Target, a DUF7683 domain-containing protein from Nocardiaceae: MNHMWYLEAFDRESALQVRDYAMPGLNTATLKKLLNLGDTVEIGGVKYPLEAGGYDIPPETLPSFAEYIDETFKLDDSQDYQVGFYDE

Starting nanobody (both chains are numbered sequentially, with no antibody scheme): QVQLQESGGGLVQAGGSLRLSCAASGSIANAKRLGWYRQAPGKQRELVAAIAANGIIGYANSVKGRFTISRDNAANTVYLQMNSLKPEDTAVYYCNVALPVTAIIFFDYWGQGTQVTVSS

Here is the predicted structure of the unmutated complex.
């Protein structure tokens, strides 16, 4: 069990998670660049590492994340995608 | 920073009912998603029930018709009513609330979990 970034797919109409996809080659520095993030996320004046946050993925950026998925993956226009840092 | 505390778990015979509560230390009214997950021994964590920001409620097929998720924004609490419980429902149940920070950034908050054990 390793902490890593996952791409999570949610069905837009049902609100349910369809599944997630491990992205073992994606590191936080790359995530920061792909989403044009600062060094931290901030809540209530407190700064946290980017790994503490979850990120909604714009459709135009999604193909860049798909490059890091180590299994069969097909983009689905009926789904919303986000990324998060966790164990499976 | 929001903290979540689950309660209502325990041991129950098959066919019985339990009601889980998840009290949040802050407002959950603007959650992008809130719900209940569970993790059984040797299995991956799975989404059981969720309420999306637009109010759509979803249930995993394995619990549909038996479980009901609800929320009370004034009390900052999420509930899971579990009826007709089966041994297969045995798991640690986790409350989850995803709160937006910016247009693309959100934080997931998790409770520590409450054990539900259903005996045959």

All structures and outcomes here are computed predictions, and none has been tested experimentally.

## Step 1: R33W, I105E

R33W with I105E is predicted to render the binder far less potent than the starting design, which stays the current lead. Arg33 in CDR1 rests on target Phe10 and hydrogen-bonds to Gln82, while Ile105 in CDR3 sits against target Leu37, Val41 and Tyr55. The variant has no reliable pose. Tryptophan may not reproduce arginine's flexible reach, and glutamate puts a charge on a greasy patch.

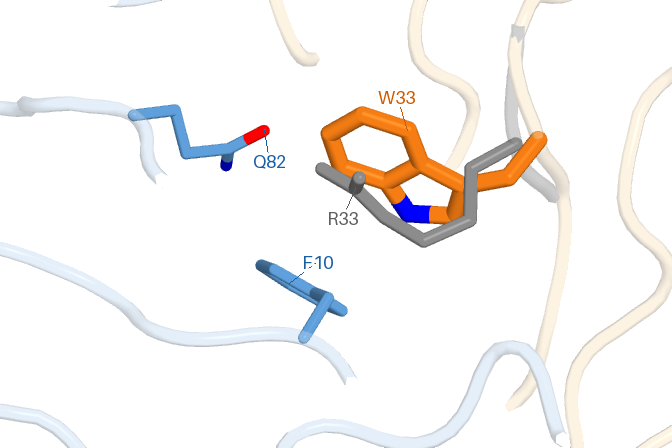
R33W near target Phe10 and Gln82, overlaid on the earlier pose, with the old side chain gray, the new one orange and target residues blue. Here and below, any dashes link polar atoms that lie close in one sampled model; only those that persist from model to model count as bonds in the text.

## Step 2: R33D, Y59S

Applied to the current lead, R33D with Y59S strongly disfavors predicted binding, leaving no dependable complex. Aspartate reverses the charge at 33 and is probably too short to span target Phe10 and Gln82. Tyr59 in CDR2 only grazes target Leu16, though its ring could also support the nanobody's fold.

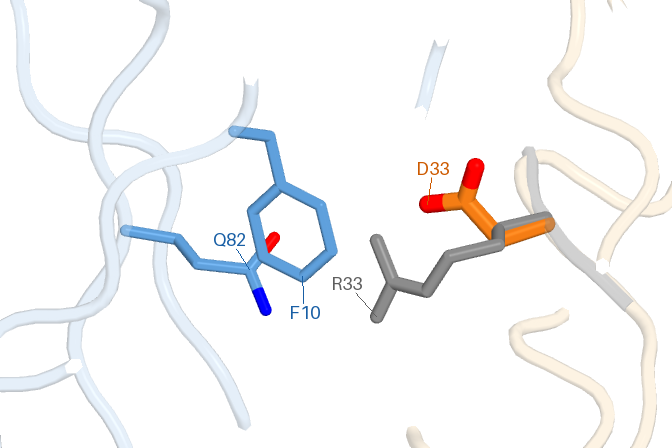
R33D overlaid on the earlier pose, beside target Phe10 and Gln82.

## Step 3: A53S, V101N

Benchmarked against the current lead, the A53S/V101N variant ranks higher for predicted binding and replaces it. CDR2 position 53 makes no stable contact either way. In CDR3, position 101 trades packing on target Ile43 for a hydrogen bond to the Glu42 backbone, which an amide can supply.

Binder Ile104 also gains packing on target Leu35 and Asp56, while Ile105 loses target Leu37 and Phe107 loses target Tyr48. Neither mutation can be credited separately.

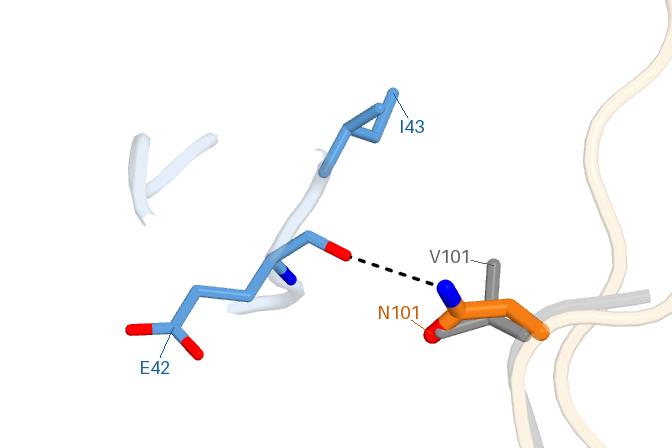
V101N with target Glu42 and Ile43.

## Step 4: N54D, F106Y, F107I

Relative to the current lead, N54D, F106Y and F107I together seem to disfavor complex formation in the model, so they are dropped. Binder position 54 has no lasting contact before or after. Tyr106 keeps the backbone hydrogen bond to target Gly54 and adds hydrogen bonds to Glu8 and Gln82, but stops packing on Asp56.

Phe107 covers target Val41, Ile43, Ala52 and Gly53, whereas the smaller Ile107 reaches only Ile43. Binder Ile56 also loses target Glu13. The lost packing plausibly outweighs the new polar contacts.

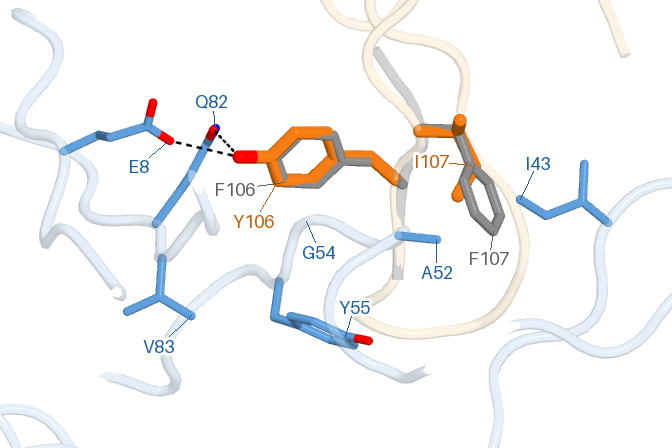
F106Y and F107I among target Glu8, Ile43, Ala52, Gly54, Tyr55 and Gln82.

## Step 5: N54S, G58S

The predicted binding outcome for N54S with G58S is a large loss against the current lead, with no trustworthy pose. Binder Asn54 has no steady partner, and Gly58 only brushes target Ser14, Ala15 and Leu16. These contacts explain little, though there may be no room for a side chain at 58.

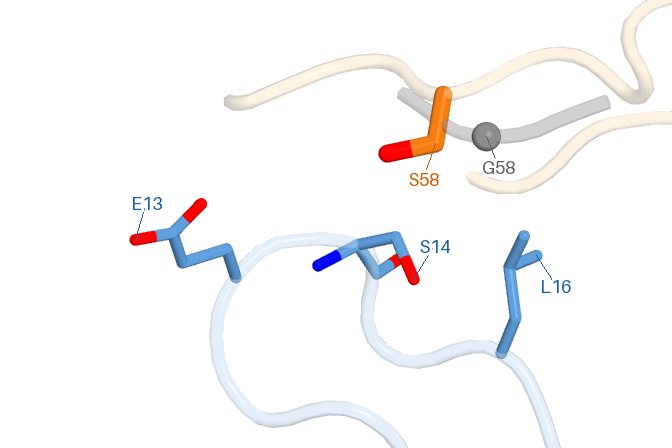
G58S beside target Glu13, Ser14 and Leu16.

## Step 6: I56N, I104A

The I56N/I104A variant's predicted affinity falls far below the current lead's, and its placement becomes uncertain. Binder Ile56 lies against target Glu13 and Ser14. Ile104 packs against target Leu35 and Asp56 and pairs with the Asp56 backbone. Alanine could keep that hydrogen bond, but both mutations remove nonpolar surface, and alanine favors an extended backbone less than isoleucine does.

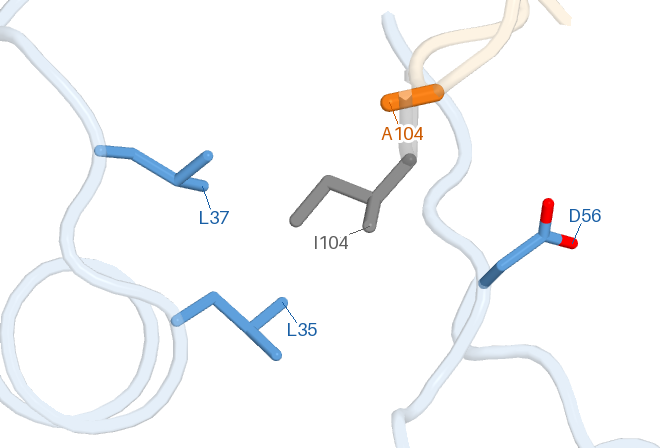
I104A with target Leu35, Leu37 and Asp56.

## Step 7: L99I, N101V, D108E

L99I, N101V and D108E are predicted to render the binder more potent, and this variant becomes the current lead. All are in CDR3. Position 99 has no steady contact, and the restored Val101 gives up the bond to target Glu42 to pack against Ile43 again. Unlike Asp108, Glu108 comes near target Glu8, a like-charge pairing unlikely to help in itself.

Framework Tyr37 gains a hydrogen bond to target Gln17, Ile105 recovers target Leu37, and Phe107 picks up target Glu42. Binder Ile56 loses its packing on target Ser14, and Ile104 its packing on target Leu35 and Asp56. Since improved designs carry either residue at 101, the surrounding changes may matter more.

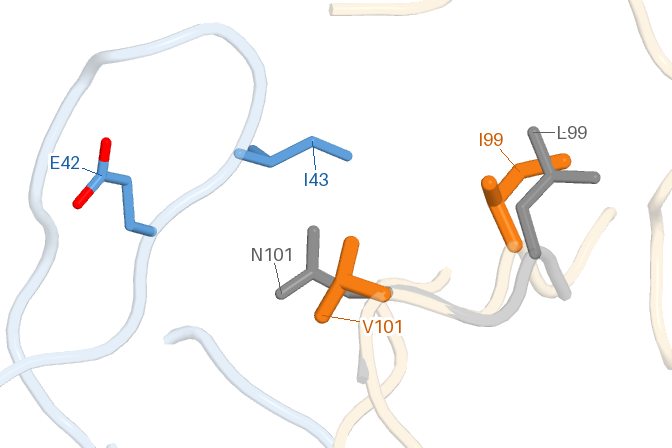
N101V and L99I, with target Glu42 and Ile43.

## Step 8: R33I, F106N

Applied to the current lead, R33I with F106N heavily disfavors computed binding, and no convincing pose remains. Isoleucine cannot make Arg33's side-chain hydrogen bond to target Gln82. Asparagine lacks the broad ring that Phe106 lays across target Gly54, Tyr55, Asp56 and Gln82. Either loss could be responsible.

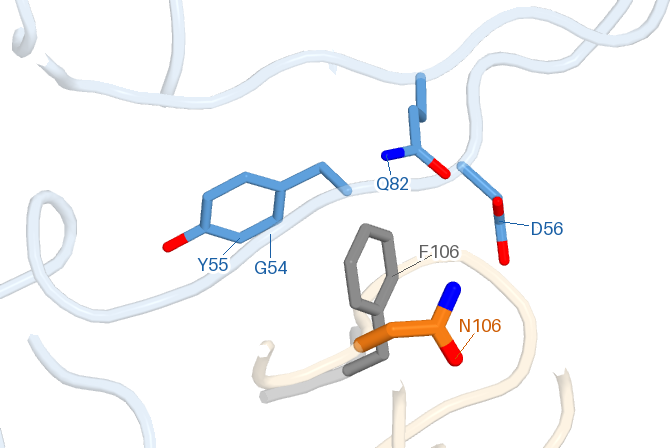
F106N overlaid on the earlier pose, with target Gly54, Tyr55, Asp56 and Gln82.

## Step 9: I104L, F107L

Benchmarked against the current lead, the I104L/F107L variant ranks far lower for predicted binding and has no settled pose. Binder Ile104 pairs with the target Asp56 backbone, and Phe107 contacts target Val41, Glu42, Ile43, Tyr48 and Ala52. Both mutations stay hydrophobic, suggesting that shape matters: leucine has neither isoleucine's beta branch nor phenylalanine's flat face.

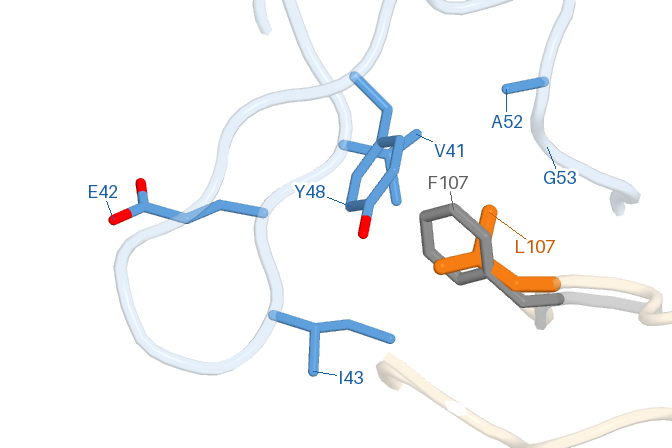
F107L among target Val41, Glu42, Ile43, Tyr48, Ala52 and Gly53.

## Step 10: I56D, G58R, F107I

Relative to the current lead, I56D, G58R and F107I seem to strongly disfavor the modelled complex. Binder Ile56 and Gly58 only skim the target loop from Arg12 to Leu16. Ile107 allows a pose in step 4, but none is reliable here, so new charge or bulk in CDR2 may compound the missing ring.

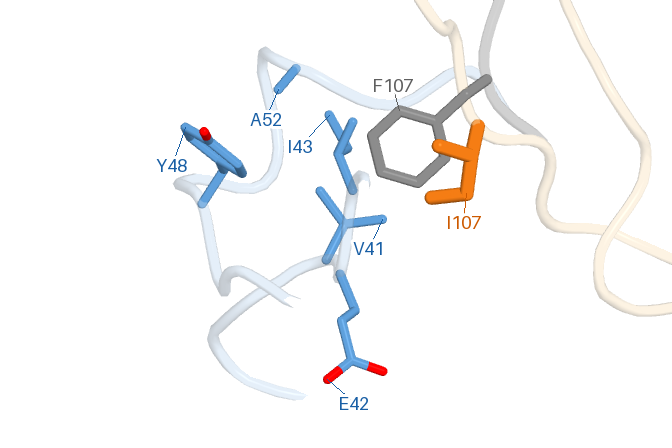
F107I with target Val41, Glu42, Ile43, Tyr48 and Ala52.

## Step 11: G58N, F106W, Y109L

For G58N, F106W and Y109L, the computed binding outcome is a large loss against the current lead, without a credible pose. Binder Gly58 again gains a side chain beside the target loop, and Tyr109, in light contact with target Ile43, loses its ring. Tryptophan may be too big for Phe106's place along target Gly54 to Asp56.

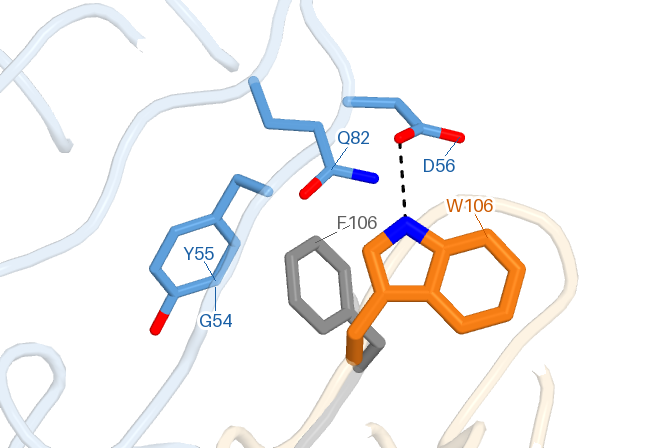
F106W beside target Gly54, Tyr55, Asp56 and Gln82.

## Step 12: V101H, F106N, F107A

The V101H/F106N/F107A variant's expected affinity drops far below the current lead's, and it cannot be placed with confidence. Both central CDR3 rings disappear, and a larger, more polar histidine replaces the valine against target Ile43. This probably strips away much of the hydrophobic interface.

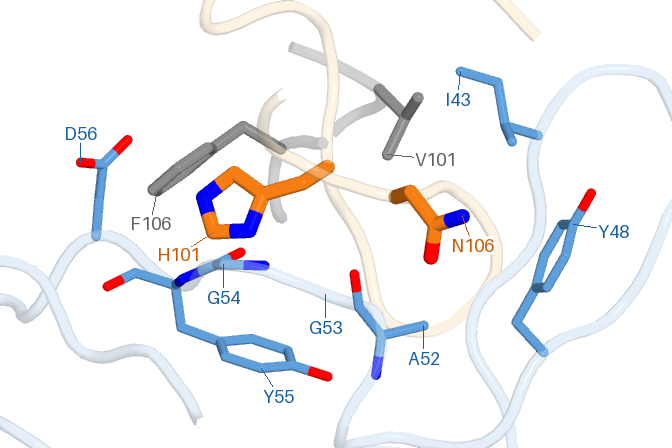
V101H and F106N overlaid on the earlier pose, near target Ile43, Tyr48 and Ala52 through Asp56.

## Step 13: A50W, I56K, Y59M

A50W, I56K and Y59M are predicted to render the binder far less potent than the current lead, with no clear pose. The original CDR2 residues make only glancing contact with the target loop from Arg12 to Leu16. Light contact need not mean spare room: tryptophan could crowd target Ala15, and lysine brings positive charge near target Arg12.

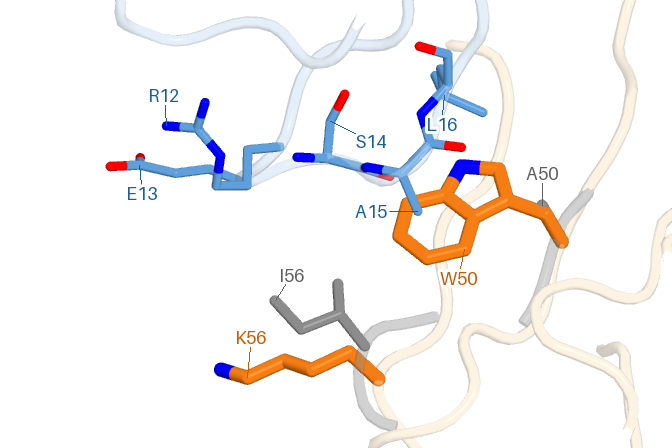
I56K and A50W overlaid on the earlier pose, along target Arg12 through Leu16.

## Step 14: Y59F, F106Y

Applied to the current lead, Y59F with F106Y sharply disfavors predicted binding and leaves the pose unresolved. One hydroxyl is removed near target Leu16 and another added near target Gln82. The contacts do not explain so large an effect, especially as Tyr106 is accommodated in step 4.

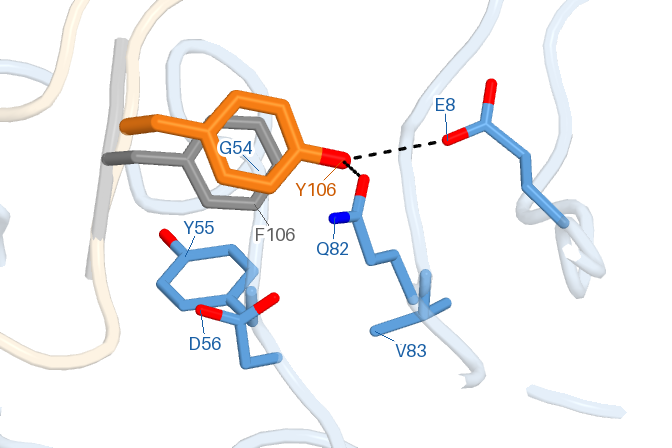
F106Y with target Glu8, Gly54, Tyr55, Asp56 and Gln82.

## Step 15: R33S, I105W

Benchmarked against the current lead, the R33S/I105W variant ranks much lower for computed binding, with no dependable pose. Serine is likely too short to replace Arg33 at target Phe10 and Gln82. Tryptophan is hydrophobic but may overfill Ile105's spot among target Leu37, Val41 and Tyr55.

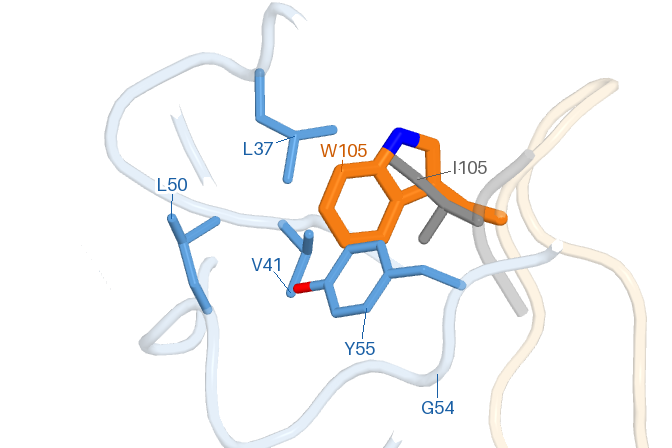
I105W overlaid on the earlier pose, among target Leu37, Val41, Leu50, Gly54 and Tyr55.

## Step 16: A52T, N54D

Relative to the current lead, A52T with N54D seems to favor complex formation in the model, and both are carried forward. Binder Ala52 hardly reaches target Ala15, while the slightly larger threonine packs against it. Binder Asp54, like the asparagine before it, has no stable contact. The added packing is the visible explanation, but a contribution from the new charge cannot be excluded.

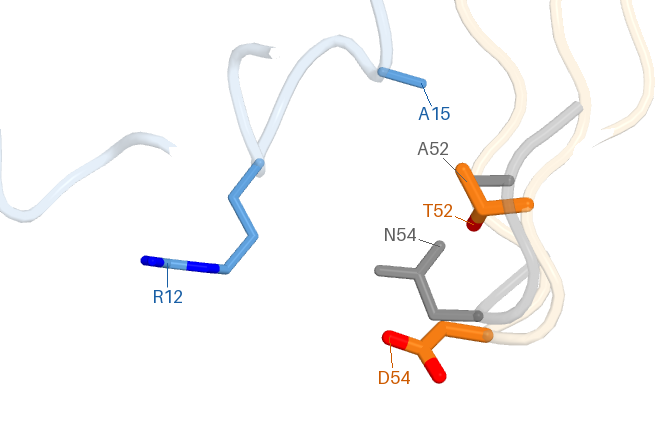
A52T and N54D near target Arg12 and Ala15.

## Step 17: A103R, I104N

The predicted binding outcome for A103R with I104N is a large loss against the current lead, leaving no reliable complex. Binder Ala103 lightly touches target Asp56, so arginine might offer a salt bridge. However, its bulk, or the loss of beta-branched Ile104, may disturb the backbone pairing with that same aspartate.

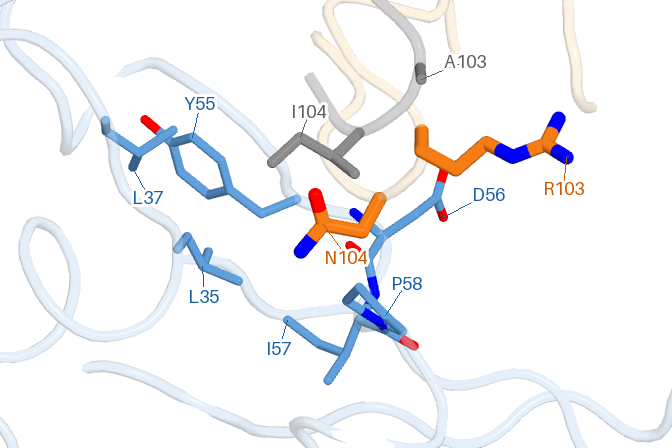
I104N and A103R overlaid on the earlier pose, near target Leu35, Leu37, Tyr55 and Asp56.

## Step 18: F106Y, F107W

The F106Y/F107W variant's predicted affinity falls far below the current lead's, although it retains a pose. Tyr106 keeps the backbone bond to target Gly54 and hydrogen-bonds to Gln82, but again loses packing on Asp56. Trp107 keeps most of phenylalanine's partners, exchanging target Glu42 for Gly53.

Binder Tyr37 loses its bond to target Gln17, and Glu108 is no longer near target Glu8. The larger side chains may shift how the nanobody sits.

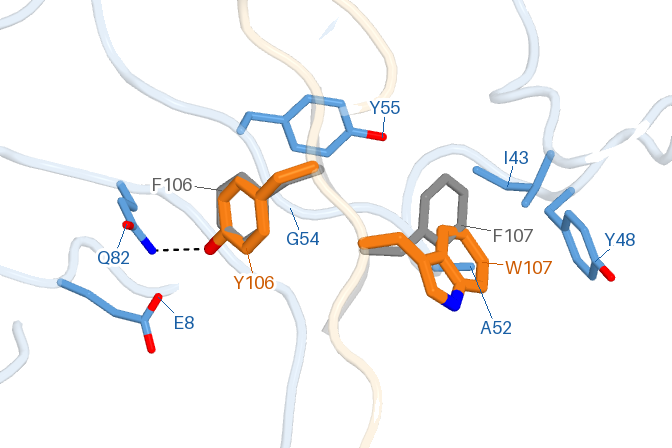
F106Y and F107W among target Glu8, Ile43, Tyr48, Ala52, Gly54, Tyr55 and Gln82.

## What this target wants

The best design comes from step 16 and carries A52T, A53S, N54D, L99I and D108E. Its predicted binding is far better than the start's, with a confidently modelled interface.

Final sequence: QVQLQESGGGLVQAGGSLRLSCAASGSIANAKRLGWYRQAPGKQRELVAAITSDGIIGYANSVKGRFTISRDNAANTVYLQMNSLKPEDTAVYYCNVAIPVTAIIFFEYWGQGTQVTVSS

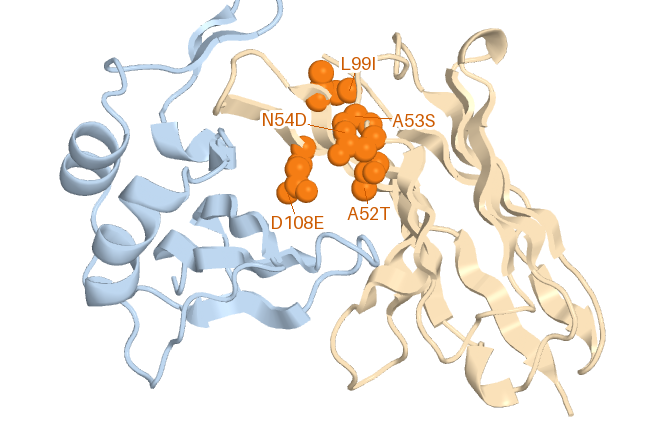
The final complex, with the target pale blue, the binder pale orange and side chains that differ from the start as orange spheres.

The predictions favor a hydrophobic CDR3 whose backbone pairs with target Asp56 and Gly54 through Ile104 and Phe106. They favor isoleucine at 105 against target Leu37, Val41 and Tyr55, and phenylalanine at both 106 and 107, the latter covering the patch around target Ile43 and Tyr48. Position 101 accepts valine or asparagine.

Around that core, the favored design keeps long, basic side chains in CDR1: Lys32 forms a salt bridge with target Asp56, Arg33 rests on target Phe10, and both hydrogen-bond to target Gln82. In the framework, Gln1 hydrogen-bonds to target Tyr48, Tyr37 to target Gln17, and Leu47 packs against target Leu16 and Gln17.

The predicted gains come with modest mutations at the edges, such as threonine against target Ala15. Every variant that alters binder Arg33, Ile56, Gly58, Tyr59 or Ile104 through Phe107 fares worse, though none of those mutations is tested alone. The predictions therefore favor leaving those residues in place, and avoiding charge on the hydrophobic patch, resized CDR3 rings and bulky additions to CDR2.